The target is a MoaD/ThiS family protein from Moorella, possibly one domain of it: MRIAVRYLGPASSFSNTASDVLEFDRPVSLQQVLDTITARHNYNFTPPAWALLLEGRGVANENWAGILIEADAEITILPHLSGG

The starting binder is a nanobody of 124 residues: QVQLVESGGGLVQAGGSLRLSCAASERIDSFEAMGWFRQAPGKEREFVAAISRSGKIKDYADSVKGRFTISRDNNKNTISLQMNSLKPEDTAVYYCAAQDRKHEFDEESAYDHWGQGTQVTVSS

Backbone model:
């Protein structure tokens, strides 16, 4: 199973890349994916500085452990945008 | 307009299993998500599980993770909740719900359509 990660705007400065592809041999939680990203880049993309979209859906930090990804999917990490 | 009808509730002993189903009057692939909430006597309704339109993404409350499995069947136009290793604290009325637009899975106010509920009772 492949999880594509896009690092938009300033996020790419902390990942040192615009994207990743992470591979897992079984379904994984969103928290496990974020832990893998943290380990790979030695940087933790968490609120309030960062927002996370999973297949275009916003996901609150407290829900990451409960969310299960069962097929190839896309995650987008972007700065938390305010209306201005 | 949209009708959701739950089935499969009943009485079961602790450690047992039940499977709930929810049939929809409209195609379930028209919703961005569908899910299950439950309400025990004297408590507020709480999130149980949800599944995205594609079926790729599932969300589970911590209290049911590893014991409950949500699934969808586009051919039967249903979602299901397989409940294993049932505990007395799982006793509640279980509600099926559907979300028209993408929103967080566990936000009750983001669900536009609700079923009437089915009673699940787990005896010790």

Residues are numbered sequentially along each chain, not by an antibody scheme. The site on the target includes a loop from Glu55 to Ala60, a short helix bearing Asn63, Ala65 and Gly66, a strand from Ile67 to Ile69, and the loop that follows. The nanobody's CDR2 and adjoining framework pair with this strand and its flanks through backbone hydrogen bonds. CDR3 covers the first loop, where the target's Arg57 meets several binder residues.

All structures and changes in binding described here come from calculation, not experiment. Each variant is compared with the parent sequence, meaning the best design up to that point.

The first variant has glutamate in place of Ser52, which grazes the target's Arg57, and aspartate in place of Glu104, which hydrogen-bonds to the backbone of the target's Ala60. The pair is predicted to weaken binding greatly, and no reliable pose emerges. Aspartate may be too short to reach that backbone, or glutamate may crowd CDR2.

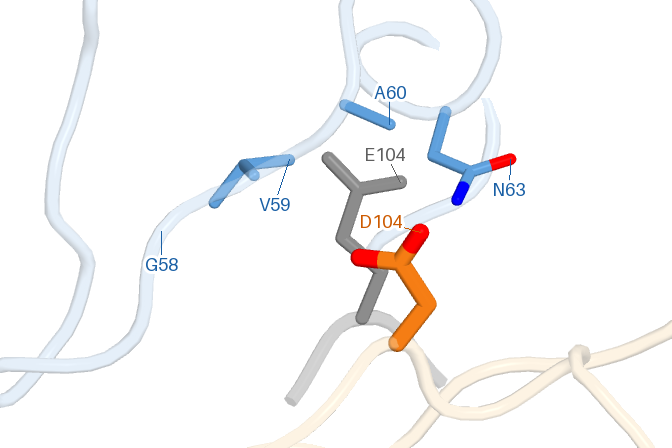
Aspartate in place of Glu104 near the target's Val59, Ala60 and Asn63, with the old side chain gray, the new one orange and target residues blue. Here and below, any dashes link polar atoms that lie close in one sampled model; a bond that most other predictions lack is treated as absent in the text.

Next comes glycine in place of Glu32, a CDR1 residue whose backbone hydrogen-bonds to the target's Arg57. This is computed to be highly unfavorable, leaving the binder's placement uncertain. Glycine could make the same bond, so the contact alone does not explain the result. Added flexibility or the lost negative charge may matter.

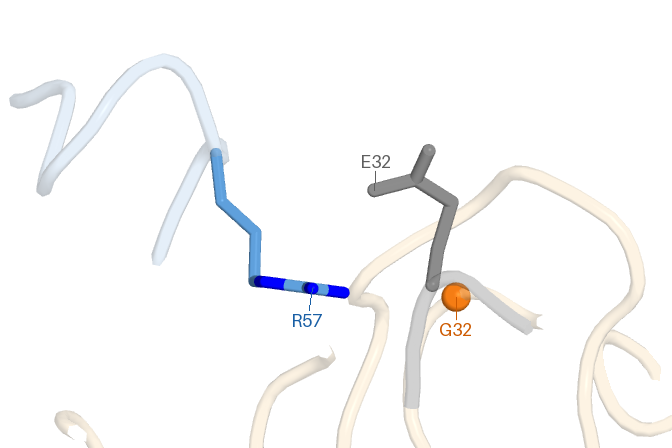
Glycine in place of Glu32, overlaid on the parent pose, with the target's Arg57.

Two CDR3 residues then change together, with glutamate in place of Arg101, which has no steady target contact, and tyrosine in place of Phe105, which rests against the target's Arg57 and Ile67. The combination is predicted to stabilize the complex and becomes the parent sequence.

Tyr105 still lies against Arg57 and now hydrogen-bonds to it, though the Ile67 contact drops away. Glu101 makes no lasting contact. Elsewhere, the binder's Glu104 gains packing on the target's Val59, and its Ile57 loses touch with the target's Glu55. A hydroxyl that adds a polar bond while preserving the ring is a plausible source of the gain, but the charge reversal at 101 may contribute.

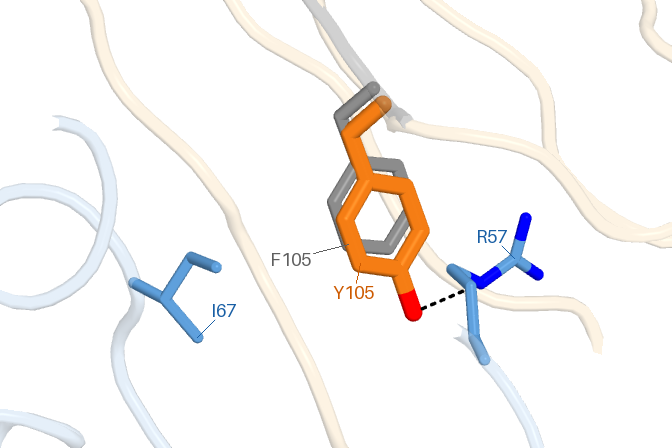
Tyrosine in place of Phe105, with the target's Arg57 and Ile67.

Histidine in place of Tyr105 puts a different ring against the target's Arg57. The predicted effect is severely damaging, with no dependable binding mode. The smaller, more polar imidazole probably covers the arginine less well and cannot reach as far as the hydroxyl.

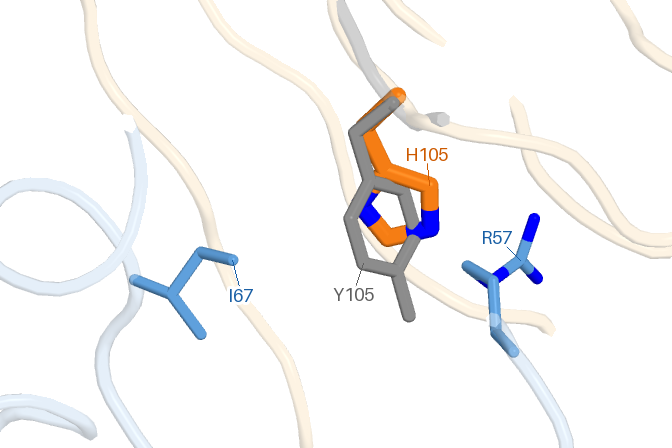
Histidine in place of Tyr105, overlaid on the parent pose, with the target's Arg57 and Ile67.

Another variant has leucine in place of Glu104, which now packs against the target's Val59 and Ala60 as well as bonding to the Ala60 backbone. It is predicted to diminish binding sharply, and the pose is unresolved. Leucine offers nonpolar surface but cannot accept a hydrogen bond, which suggests that packing alone is insufficient here.

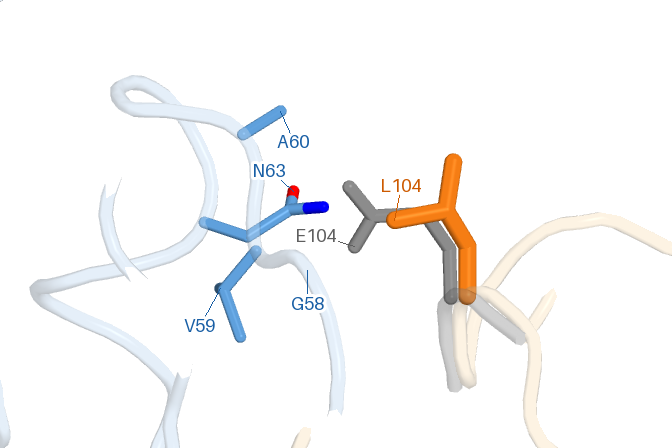
Leucine in place of Glu104, overlaid on the parent pose, with the target's Val59, Ala60 and Asn63.

Valine in place of Lys56 is combined with glycine in place of Tyr105, the ring on the target's Arg57. Lys56 forms a salt bridge with the target's Glu55, pairs backbones with Glu70, touches Ala71 and bonds to the backbone of Asp72. This variant is predicted to destabilize the complex greatly and has no convincing pose. Both the salt bridge and the ring are removed, and either loss could be responsible.

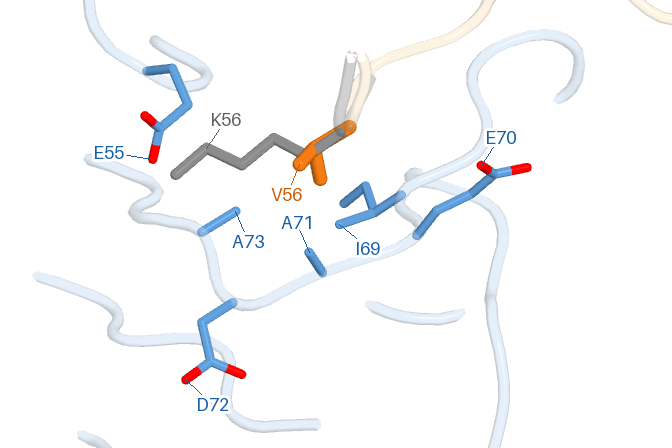
Valine in place of Lys56, overlaid on the parent pose, with the target's Glu55 and Glu70 to Asp72.

The next pair is phenylalanine in place of Ile57, which sits on the target's Leu54 and Ile69, and glycine in place of Lys102, which bonds to the backbone of the target's Glu55 and lies along Arg57. Together they are computed to be very unfavorable, giving no trustworthy complex. The ring may be too bulky for this hydrophobic patch, while glycine gives up all of the lysine's side-chain contacts.

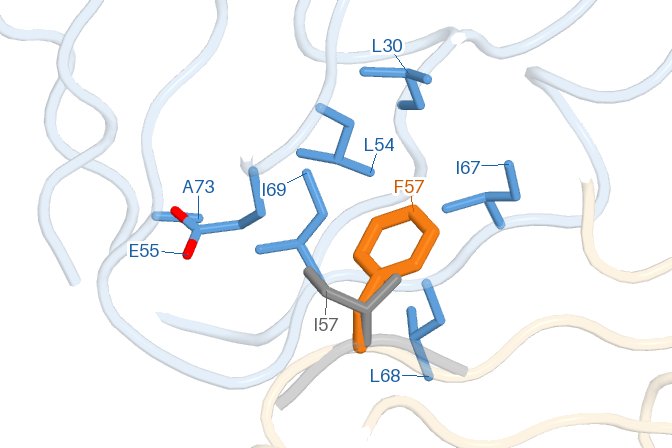
Phenylalanine in place of Ile57, overlaid on the parent pose, with the target's Leu54, Glu55 and Ile69.

Isoleucine in place of Ala33, which only brushes the target's Arg57, accompanies glutamate in place of Lys58, which pairs backbones with the target's Leu68 and forms a salt bridge with Glu70. Binding is predicted to weaken drastically, and the orientation is uncertain. Turning the salt bridge into a meeting of two acids is a likely cause, although added bulk at 33 cannot be excluded.

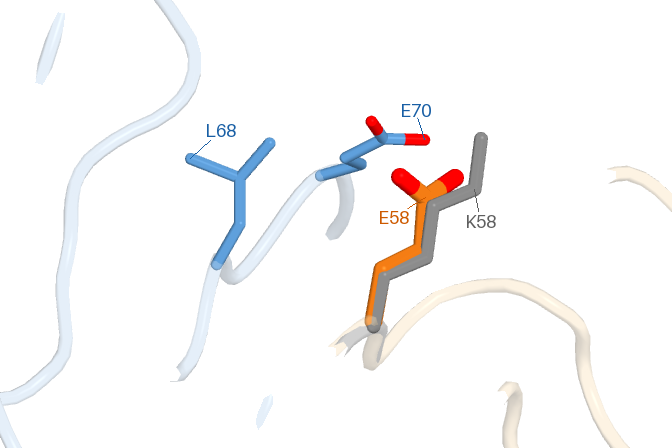
Glutamate in place of Lys58, overlaid on the parent pose, with the target's Leu68 and Glu70.

Asparagine in place of Glu104 offers an amide to the target's Val59 and Ala60. The substitution is predicted to be highly damaging and yields no reliable pose. Asparagine can hydrogen-bond but is shorter and neutral. Alongside the leucine and aspartate variants, this suggests a need for glutamate's reach and perhaps its charge.

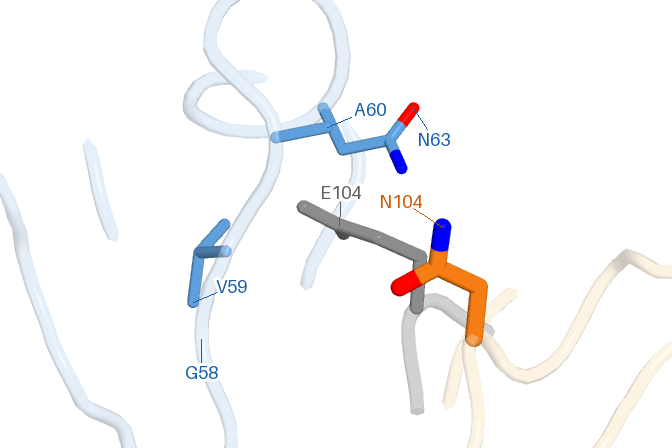
Asparagine in place of Glu104, with the target's Val59, Ala60 and Asn63.

With methionine in place of Tyr105, a flexible chain replaces the ring that touches and bonds to the target's Arg57. The computed result is strongly unfavorable, without a well-defined pose. Methionine is hydrophobic, but it lacks the broad, flat face that probably suits the arginine's guanidinium group.

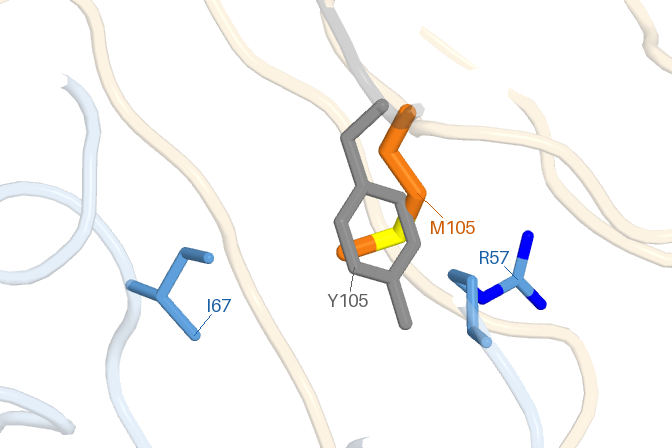
Methionine in place of Tyr105, with the target's Arg57 and Ile67.

Proline in place of Ala33, at the fringe of the target's Arg57, is paired with phenylalanine in place of Tyr105, its hydrogen-bond partner. A large destabilization of the complex is predicted, and no credible pose remains. Phenylalanine supported a pose in the starting design, so suspicion falls on proline distorting CDR1, though the hydroxyl is lost too.

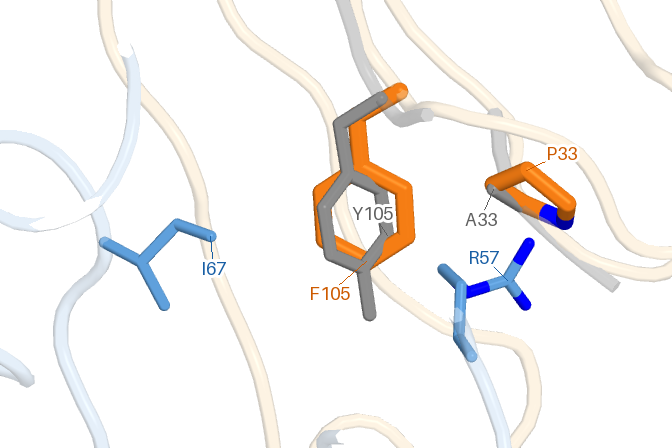
Phenylalanine in place of Tyr105 and proline in place of Ala33, with the target's Arg57 and Ile67.

A further variant has leucine in place of Ile57, over the target's Leu54 and Ile69, and arginine in place of Lys102, beside the target's Glu55 and Arg57. These substitutions are predicted to diminish binding greatly, leaving the pose in doubt. Both are conservative, and the contacts offer no clear explanation. Side-chain shape may matter at either position.

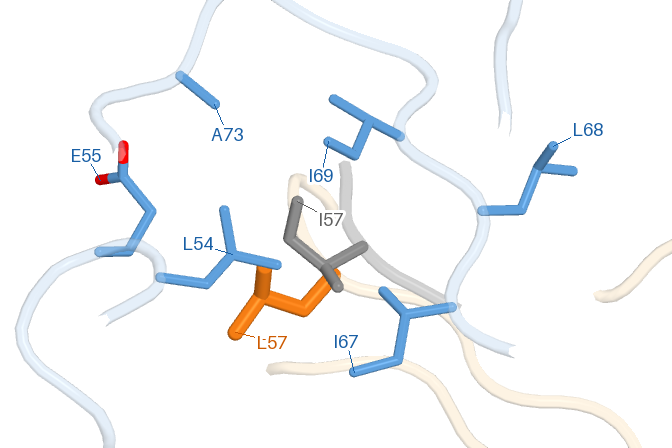
Leucine in place of Ile57, with the target's Leu54, Glu55 and Ile69.

Glycine in place of His103, whose backbone bonds to the target's Arg57, comes with phenylalanine in place of Tyr105, which bonds to and covers the same arginine. The variant is computed to be unfavorable, though it retains a pose. Gly103 keeps the backbone bond, and Phe105 packs against Arg57 and Ile67 without a hydrogen bond. The binder's Glu104 also loses its packing on the target's Ala60. The result fits a useful role for the hydroxyl, but glycine may also loosen CDR3.

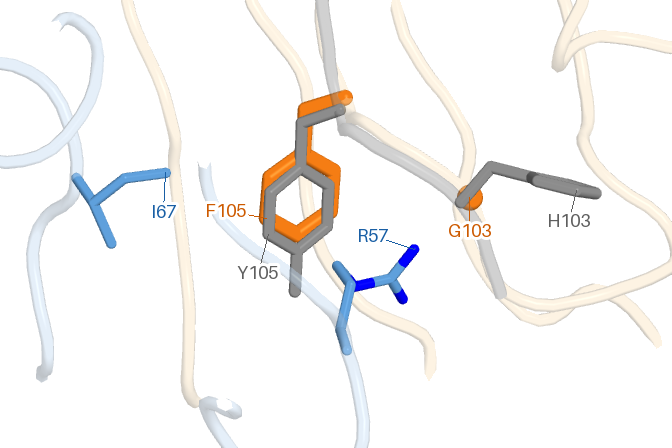
Phenylalanine in place of Tyr105 and glycine in place of His103, with the target's Arg57 and Ile67.

Proline in place of Asp106 alters the residue that hydrogen-bonds to the target's Asn63. This is predicted to weaken binding severely, with no settled placement. Proline removes the polar group and constrains the backbone, possibly displacing the neighboring Glu104 and Tyr105.

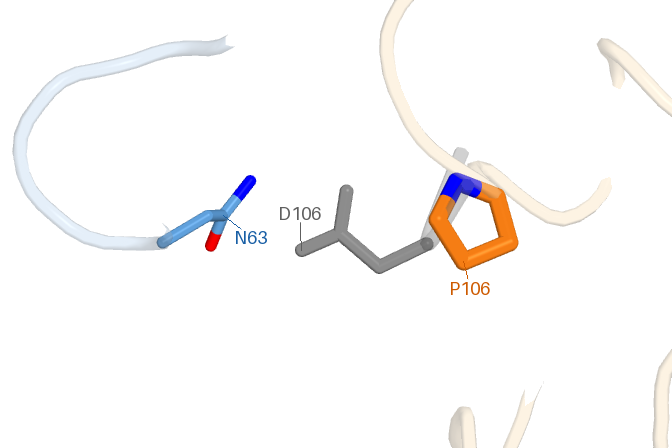
Proline in place of Asp106, overlaid on the parent pose, with the target's Asn63.

Proline in place of Ile57, on the target's Leu54 and Ile69, is tried with serine in place of Asp106, the partner of the target's Asn63. The pair is predicted to be very damaging and gives no dependable pose. Proline could disrupt the backbone pairing made by the binder's Lys56 and Lys58 on either side. Serine's own effect is unknown.

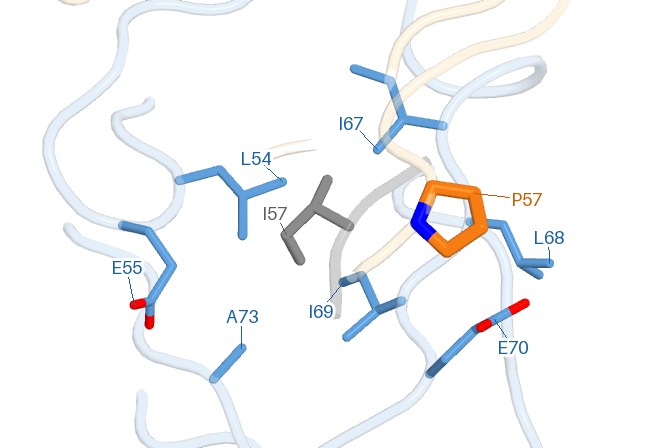
Proline in place of Ile57, overlaid on the parent pose, with the target's Leu54 and Ile67 to Glu70.

Glutamine in place of Lys102 changes the side chain that runs along the target's Arg57 and bonds to the Glu55 backbone. It is predicted to destabilize the complex greatly, and the binding mode is unresolved. Glutamine is shorter and uncharged. Since the arginine-bearing variant also fared poorly, lysine's slender shape may count along with its charge, although that variant carried a second substitution.

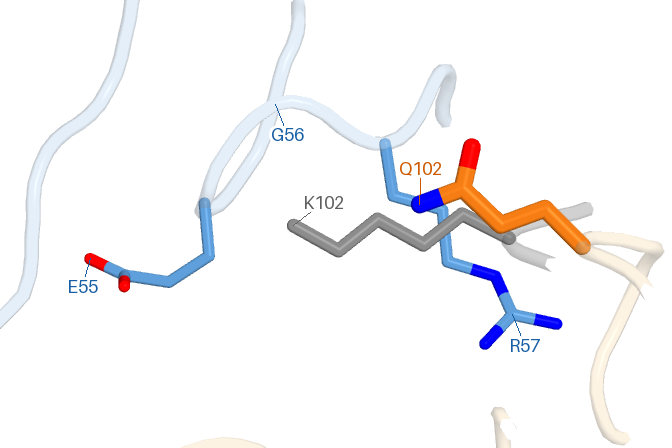
Glutamine in place of Lys102, with the target's Glu55, Gly56 and Arg57.

Tyrosine in place of Glu32, whose backbone bonds to the target's Arg57, is combined with lysine in place of Asp59, which touches the target's Ile67. The outcome is computed to be highly unfavorable, with no reliable pose. Losing two acids and adding a base may make the binder less suited to the region around Arg57, and either larger side chain could crowd the interface.

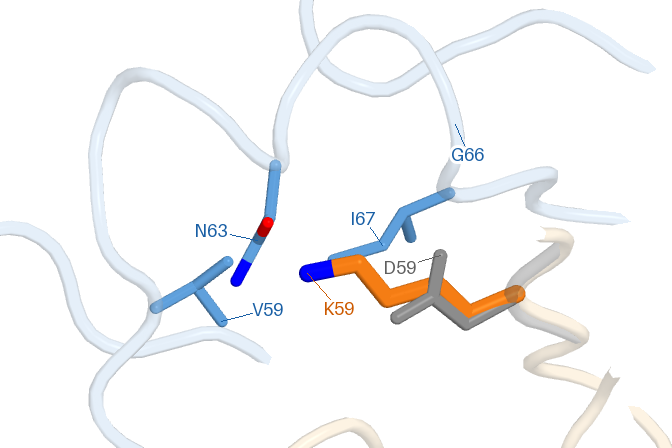
Lysine in place of Asp59, overlaid on the parent pose, with the target's Val59, Asn63, Gly66 and Ile67.

Asparagine in place of Asp106 puts an amide where an acid bonds to the target's Asn63. The substitution is predicted to boost binding and is carried forward. Asn106 makes only glancing contact with Asn63, which now hydrogen-bonds to the binder's Asp59. Removing the charge while keeping the shape may let Asn63 adopt a better partner, and may ease repulsion among the binder's acidic residues.

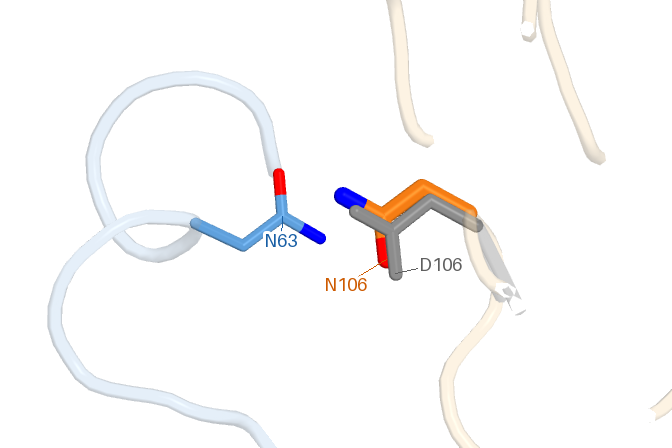
Asparagine in place of Asp106, with the target's Asn63.

The best design overall carries glutamate in place of Arg101, tyrosine in place of Phe105 and asparagine in place of Asp106: QVQLVESGGGLVQAGGSLRLSCAASERIDSFEAMGWFRQAPGKEREFVAAISRSGKIKDYADSVKGRFTISRDNNKNTISLQMNSLKPEDTAVYYCAAQDEKHEYNEESAYDHWGQGTQVTVSS

It is predicted to bind far better than the starting design, although confidence in its interface is only moderate. In this model, Tyr105 touches the target's Ile67 as well as Arg57.

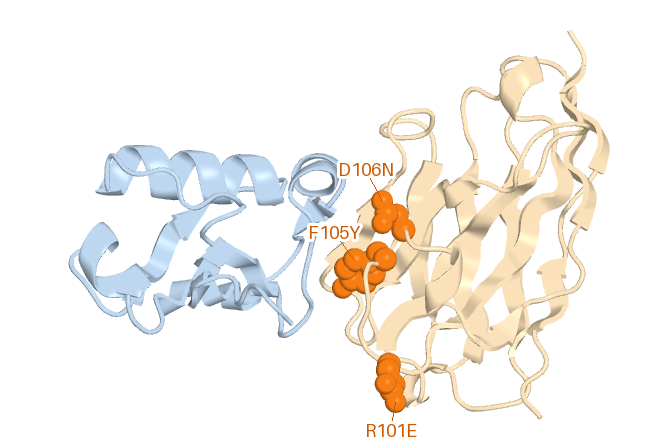
The whole final complex, with the target pale blue, the binder pale orange and the side chains that differ from the start as orange spheres.

The predictions favor a binder that surrounds the target's Arg57, using a tyrosine at 105, hydrogen bonds from Gln99 and the backbones of residues 32 and 103, and a lysine at 102 that also reaches the target's Glu55 backbone. They favor glutamate at 104 for the backbone of the target's Ala60, and a neutral amide at 106, with the binder's Asp59 engaging the target's Asn63. Along the target's strand, the favored arrangement keeps the backbone pairing of binder residues 56, 58 and 60, with Ile57 on the target's Leu54 and Ile69 and with Lys56 and Lys58 facing its Glu55 and Glu70. The evidence for these CDR2 side chains, and for Glu101, comes only from paired substitutions.

The predictions argue against shorter side chains at 102 or 104, smaller or nonaromatic ones at 105, glycine at 32 and proline at 106. More tentatively, they discourage proline at 33 or 57 and an acid facing the target's Glu70.